The target is a cyclophilin-like domain-containing protein from Erysipelotrichaceae.

Target sequence: MKIKISDTRGNDVTCTLNESEAAHALERMLPLKTSLSDYASNEKGFMPPKKINVFGAPLANGGTEVLAYYRPWNVVMLIYGGYSEYDELYELGMPVAGQGQIRNMKGEVLIEEIY

Starting minibinder: GNEVVKFGKDLAVVVQFNPAADEGEYAVSVLVLPKLFEKLKEAIEKNGFEIDSIAKKEYEDKETGKKYDTRALPLIVPEERKEKLKEIARKVAN

Folding the sequences together gives this model.
Amino acid sequence: MKIKISDTRGNDVTCTLNESEAAHALERMLPLKTSLSDYASNEKGFMPPKKINVFGAPLANGGTEVLAYYRPWNVVMLIYGGYSEYDELYELGMPVAGQGQIRNMKGEVLIEEIY
Amino acid sequence: GNEVVKFGKDLAVVVQFNPAADEGEYAVSVLVLPKLFEKLKEAIEKNGFEIDSIAKKEYEDKETGKKYDTRALPLIVPEERKEKLKEIARKVAN
């Protein structure tokens, strides 16, 4: 399963979703028009319209990029720089195309299922 | 938009305020140099802020291109405590 996150400035990012129920829950909210915000120097995020149940979802284990859900803030994070694992950051998927554009994305985005 | 406040030389402490899911609160990223991390963590906890996680983050200063290893402390901060958090960060950075 793949999703596309696109802003109004021509930036597009494609992510794969894993098989967790948390990832499926996000998928069921799509298409979604929302606001993408910076949360740190290497993190973009948006709030899903419903809280995501993280039962059975794997923690994100660190790396250079990930699509994850940070439960305490109710934010889906698109991480595009070095990060370590930390509590309550659950992996939903991985960017697979357009990673270099993430740093330039801002404002209104459309998030939609693709194949 | 988002408020970003920097304290001290060489990115000693950076505090970024984002809207939280609940009205009247902020989702706050606090980034700190490793040498100041324990001092900052202790000060934040003594003042009643809840730390749910500690993360290692790379920060790039876009003006200079320099990259820093930082420690990140994600917090949820009530609006009325915003200035207290800034005071703590300023004191730790100096």

Every structure and every change in binding described here is a prediction, not a measurement.

## Mutant 1: A55V

Problem: The binder's A55 sits on strand 4, against the target's Y86. Is A55V a good idea or a bad idea for binding?

Solution: Neither, really. Predicted binding holds steady. Valine touches the same tyrosine, so its extra bulk seems tolerated but unrewarded. We keep the starting design.

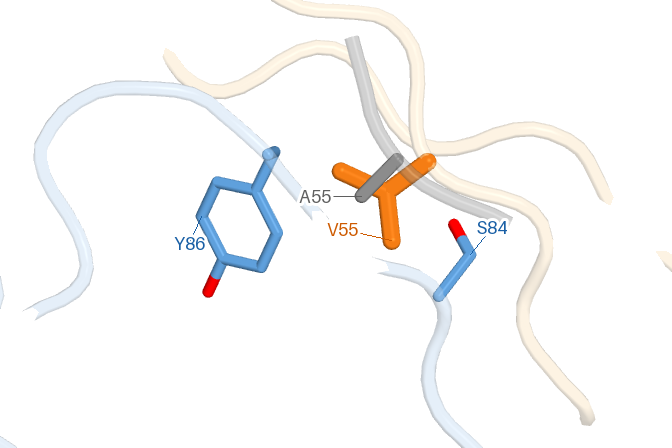
A55V beside target S84 and Y86, with the old side chain in gray, the new one in orange and target residues in blue. These views use one predicted model apiece and draw its polar contacts as dashes; a bond that most other predictions lack is treated as absent in the text.

## Mutant 2: P19G and P74A

Problem: Binder P19, on strand 2, grazes target Y39 and M47, while P74, on strand 5, rests against target Y70 and W73. Tighter or looser binding after P19G and P74A?

Solution: Looser, by prediction, and the mutant has no reliable placement on the target. Removing prolines frees the backbone and trims nonpolar surface. Either could hurt, and we can't tell which mutation matters. Both are dropped.

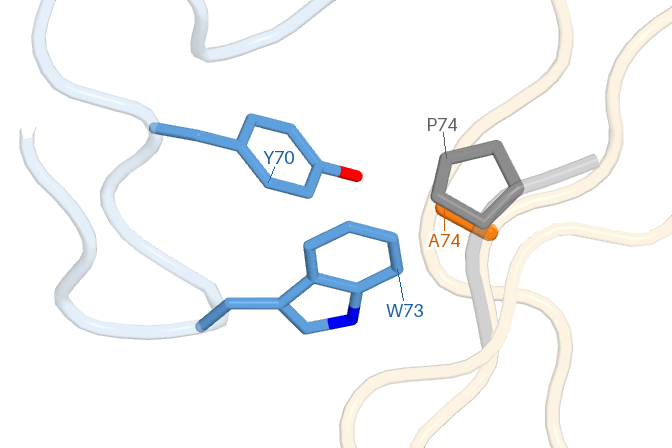
P74A with target Y70 and W73.

## Mutant 3: A55Q

Problem: Back to the binder's A55, next to target Y86. Does the A55Q mutant hold on more tightly?

Solution: Seemingly not; its predicted grip loosens, and where it sits becomes uncertain. Since valine is tolerated, glutamine may be too long or too polar for this spot. Alanine stays.

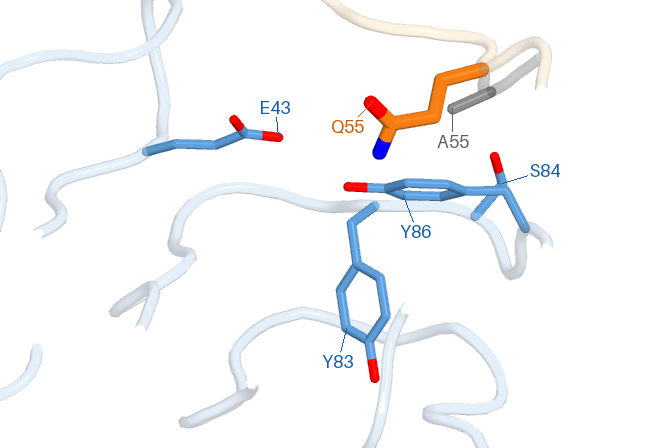
A55Q among target E43, Y83, S84 and Y86.

## Mutant 4: P74F

Problem: Binder P74 lies against the rings of target Y70 and W73. Good idea or bad idea to make P74F?

Solution: Good idea: predicted affinity rises sharply. Phenylalanine keeps both contacts and also reaches target Y86, probably filling an aromatic pocket that proline only partly occupies. Nearby, binder Q16 and N18 gain hydrogen bonds to the target backbone at Y39 and D38, while binder S29 trades its bond to Y39 for contact with A40. This becomes the best design so far, and the next mutants build on it.

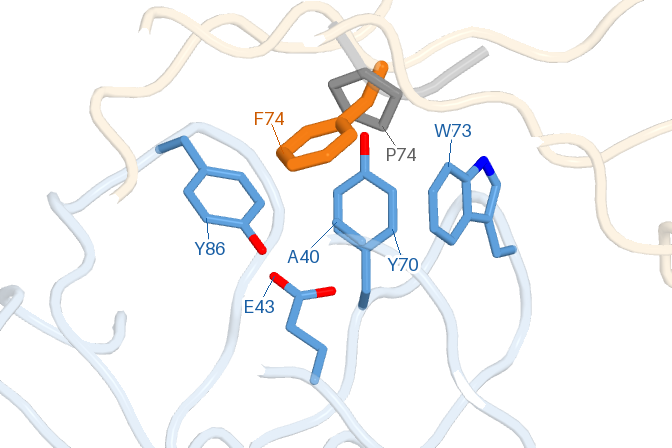
P74F surrounded by target A40, E43, Y70, W73 and Y86.

## Mutant 5: E58Q

Problem: The backbone of binder E58, on strand 4, hydrogen-bonds to target S41, N42 and G82, and the residue also leans on G82. Tighter or looser after E58Q?

Solution: Looser, the prediction says. Q58 keeps only the bond to S41, and its binder neighbors K56 and K57 lose contact with target S84 and A40. The broken bonds belong to the backbone, so removing the charge may act indirectly, by shifting how the strand lies. We keep E58.

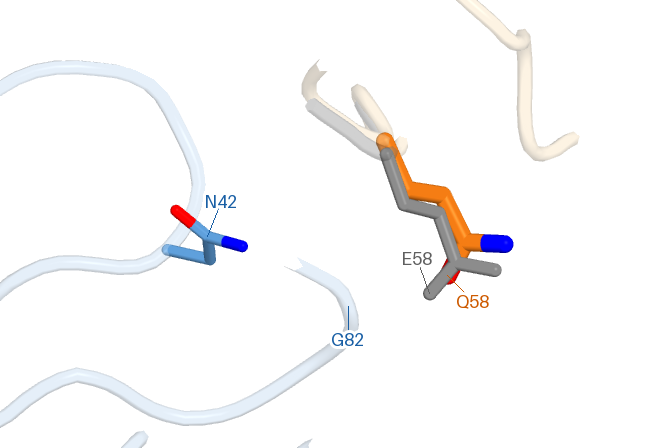
E58Q with target N42 and G82.

## Mutant 6: N18V and S53T

Problem: Binder N18, on strand 2, touches target Y39 and hydrogen-bonds to the backbone of D38. Binder S53, on strand 4, nestles against target Y70 and Y86, bonding to Y70 and the backbone of D87. Does a mutant with N18V and S53T hold on more tightly?

Solution: Seemingly not; the modelled grip weakens. Both residues still touch their tyrosines, but the bonds to D38 and D87 are gone. Valine has no polar group to offer, and threonine's methyl may hinder its hydroxyl's placement. Either could be responsible, and neither is kept.

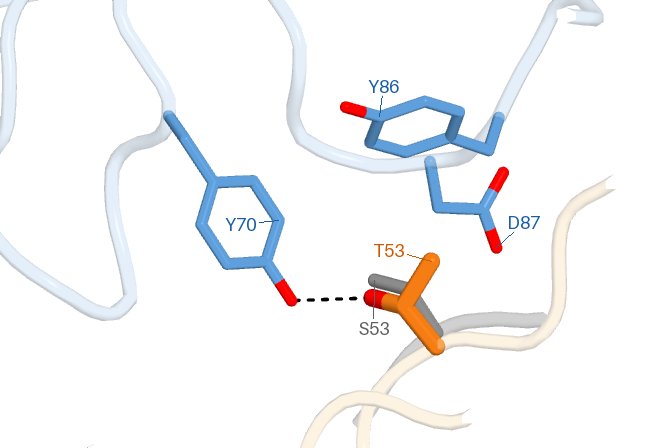
S53T with target Y70, Y86 and D87.

## Mutant 7: A20K

Problem: A20 sits in a binder loop and just brushes target M47. How about A20K: good idea or bad?

Solution: Bad idea; predicted binding drops. The lysine hydrogen-bonds to the backbone of target P72, and binder I76 now touches that proline, though binder K57 loses its bond to target N42. The contacts don't clearly explain the drop. A20 stays.

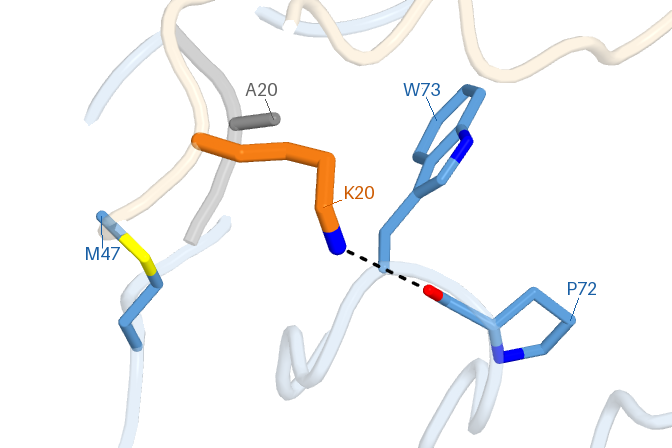
A20K near target M47, P72 and W73.

## Mutant 8: Y59H

Problem: Binder Y59, on strand 4, rests on target S41. Is binding tighter or looser after Y59H?

Solution: Much looser, as computed. Histidine keeps the contact and even adds a hydrogen bond to S41. Elsewhere, the binder's bonds to the target backbone at D38 and Y39 are reshuffled, and binder K57 leaves target A40. Perhaps the larger ring helps seat the binder, though the contacts don't settle it. Tyrosine stays.

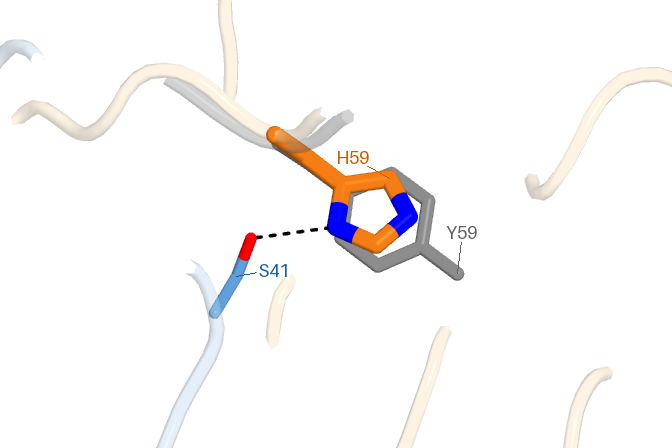
Y59H with target S41.

## Mutant 9: A20V and K57H

Problem: Binder A20 skims target M47. Binder K57, on strand 4, touches target A40, hydrogen-bonds to N42 and the backbone of S41, and forms a salt bridge with E43. With A20V and K57H, does the binder hold on more tightly?

Solution: Seemingly not; its predicted grip loosens a lot. V20 makes only glancing contact with target M47 and W73. H57 bonds to S41 and E43, but loses A40, N42 and the salt bridge. A shorter, mostly neutral histidine is plausibly a poor stand-in for lysine, although valine may share the blame. Both are discarded.

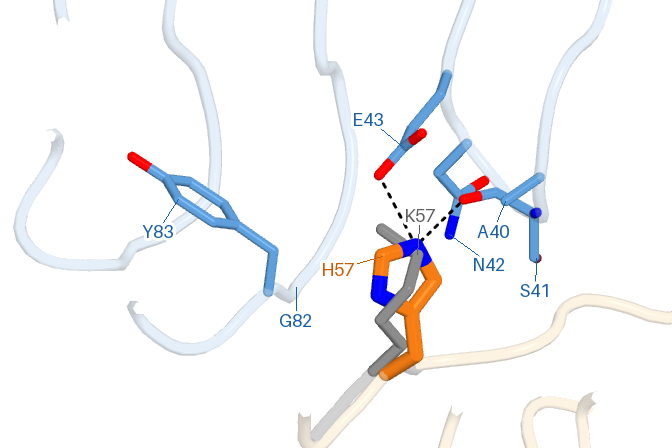
K57H among target A40, S41, N42 and E43.

## Mutant 10: A27E and Y59Q

Problem: Binder A27, on strand 3, lies against target W73, and Y59 against target S41. Are A27E and Y59Q together a good idea for binding?

Solution: Bad idea; predicted affinity falls steeply, with no dependable binding position. Glutamate would put a charge against tryptophan's nonpolar ring, and glutamine, like histidine earlier, gives up tyrosine's broad surface. We can't separate those possible costs, and we keep neither mutation.

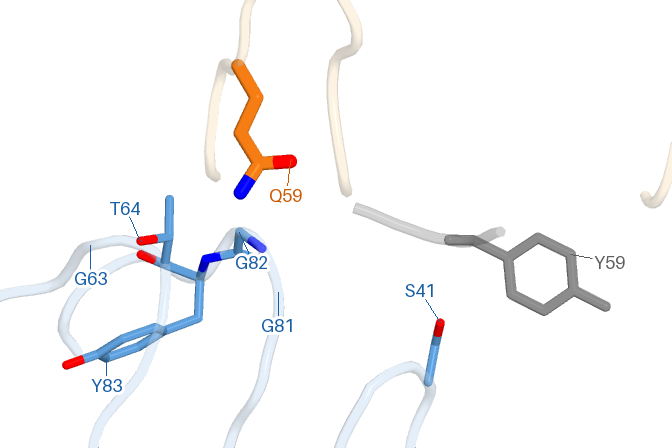
Y59Q, overlaid on the earlier design's pose, near target S41, G63, T64, G81, G82 and Y83.

## Mutant 11: A55N

Problem: In the best design so far, binder A55 still touches target Y86. Tighter or looser after A55N?

Solution: Far looser, in the model. Asparagine still touches Y86, and binder F74 picks up target A40, but binder S53 and K57 lose their bonds to the target backbone at D87 and S41. With valine tolerated and both amides disfavored, this position appears to prefer a compact nonpolar side chain. We stay with alanine.

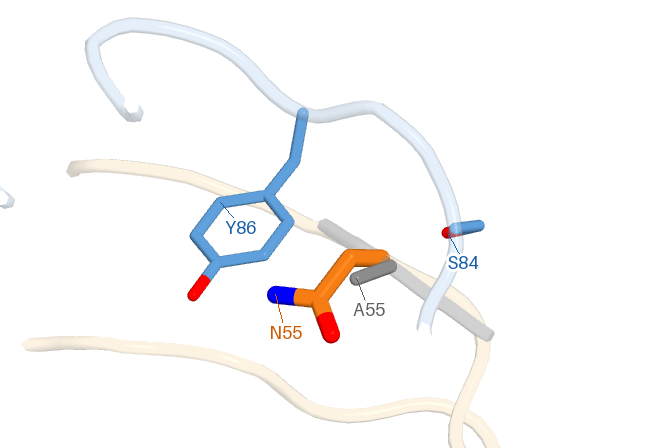
A55N with target S84 and Y86.

## Mutant 12: E60K

Problem: Binder E60, on strand 4, forms a salt bridge with target R103. Does the E60K mutant grip more tightly?

Solution: Seemingly not; predicted binding is much weaker, and the model cannot place the binder with confidence. Reversing the charge likely turns attraction to the arginine into repulsion. E60 stays.

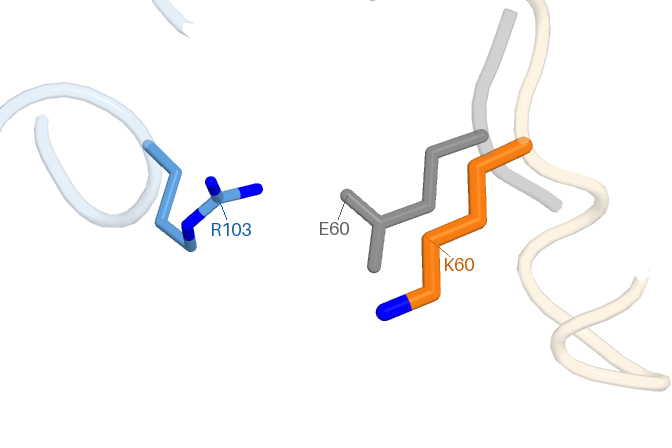
E60K with target R103.

## Mutant 13: L31F and D52F

Problem: Binder L31, on strand 3, only just reaches target A40 and S41. Binder D52, on strand 4, has similarly faint contact with target Y70, P72 and D87. L31F plus D52F: good idea or bad?

Solution: Good idea; predicted affinity rises. F31 settles onto A40 and S41, F52 lies against P72, and binder F74 gains target A40. That comes despite binder K56 losing its hydrogen bonds to target S84 and binder Q16 losing side-chain contact with target Y39.

The rings probably turn near misses into snug contacts, and removing an aspartate near target D87 may ease repulsion. The credit goes to the pair, and both join P74F in the best design so far.

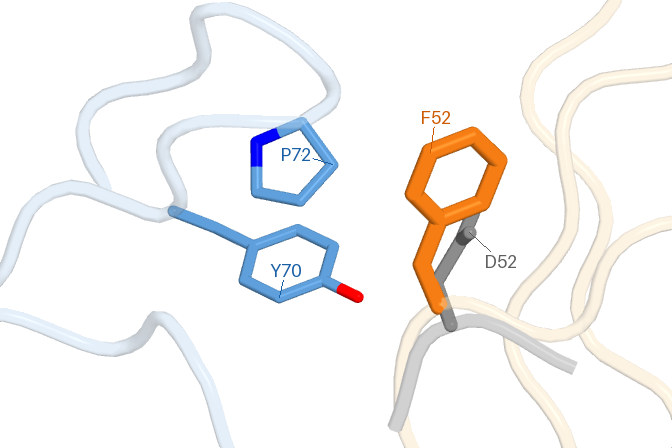
D52F with target Y70 and P72.

## Mutant 14: P19F

Problem: Binder P19 lightly touches target Y39 and M47. Tighter or looser binding after P19F?

Solution: The prediction is much looser. Phenylalanine gets no better purchase on either residue. Binder N18 and K57 lose their bonds to the target backbone and F74 leaves target A40, though binder S29 and K56 regain hydrogen bonds. Proline may be shaping this strand, which would also fit the earlier mutant containing P19G. It stays.

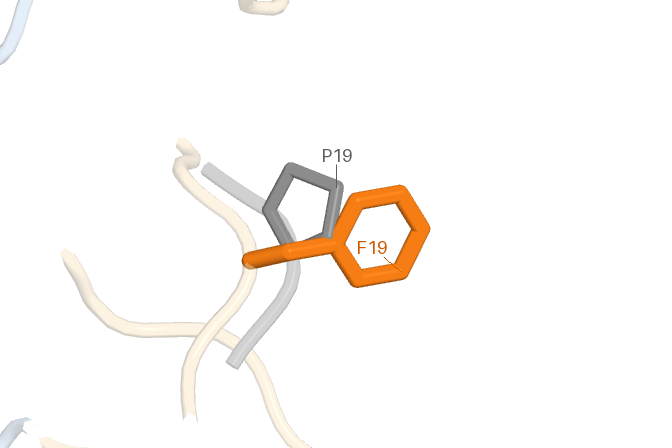
P19F, with no target residue close enough to be drawn.

## Mutant 15: S53R and F74I

Problem: Binder S53 bonds to target Y70 and D87 and touches Y86, while binder F74 contacts target A40, Y70, W73 and Y86. Does a mutant with S53R and F74I hold on more tightly?

Solution: Seemingly not; the computed grip is far weaker, and no trustworthy pose emerges. Arginine may be too large for serine's niche, and isoleucine lacks the reach and flat face of phenylalanine. Either could account for the result. Both are dropped.

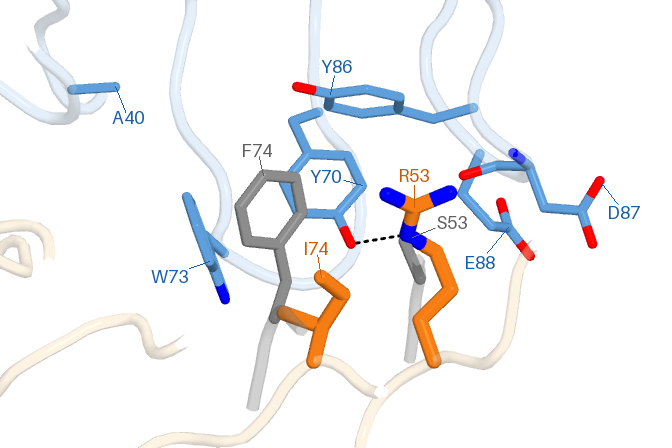
S53R and F74I among target A40, Y70, W73, Y86, D87 and E88.

## Mutant 16: F74P

Problem: Binder F74 touches target A40, Y70, W73 and Y86. With F31 and F52 in place, is F74P a good idea or a bad one?

Solution: Bad idea; predicted binding drops sharply. Proline reaches only Y70 and W73. Binder P19 moves onto target S37 and Y39, but binder Q16, N18 and K57 lose bonds to the target backbone. This single reversal suggests that the ring at 74 still anchors the interface, so it stays.

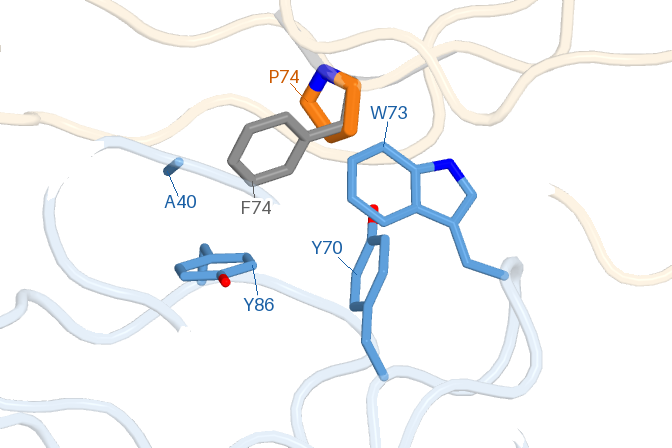
F74P with target A40, Y70, W73 and Y86.

## What this target wants

The best design overall carries L31F, D52F and P74F. It has a confidently modelled interface and is predicted to bind far better than the starting design.

Final sequence: GNEVVKFGKDLAVVVQFNPAADEGEYAVSVFVLPKLFEKLKEAIEKNGFEIFSIAKKEYEDKETGKKYDTRALFLIVPEERKEKLKEIARKVAN

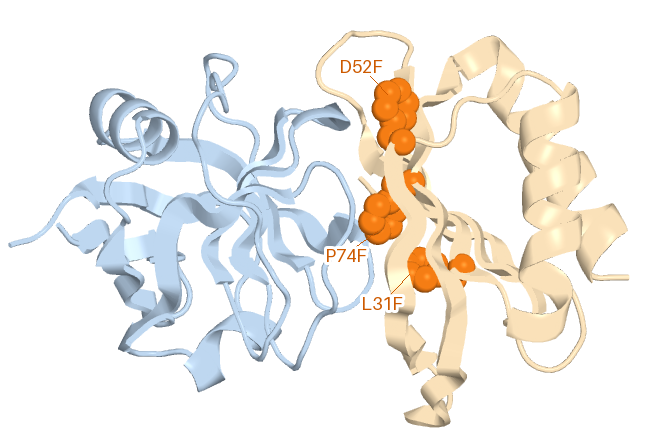
The final complex, with the target in pale blue, the binder in pale orange and the side chains that differ from the start as orange spheres.

Above all, the predictions favor phenylalanine at binder position 74, among target Y70, W73 and Y86. Binder A27 and I76 add nonpolar contact with W73. Phenylalanines at binder 31 and 52 are favored as a pair, covering target A40, S41 and P72. Binder position 55, against target Y86, suits alanine or valine.

Around that core, the predictions favor keeping the binder's polar residues: Q16 and N18 along the target backbone at D38 and Y39, a small S53 bonding to target Y70 and D87, and a positive K57 opposite target E43. The evidence for N18, S53 and K57 comes from double mutants, and Q16 is untested. Single mutants support keeping binder P19, A20, E58, Y59 and E60.

They disfavor amides at binder position 55, a positive charge facing target R103, and bulk that finds nothing to rest on. Nor is an extra hydrogen bond enough: A20K and Y59H each make one, and both are predicted to bind more weakly.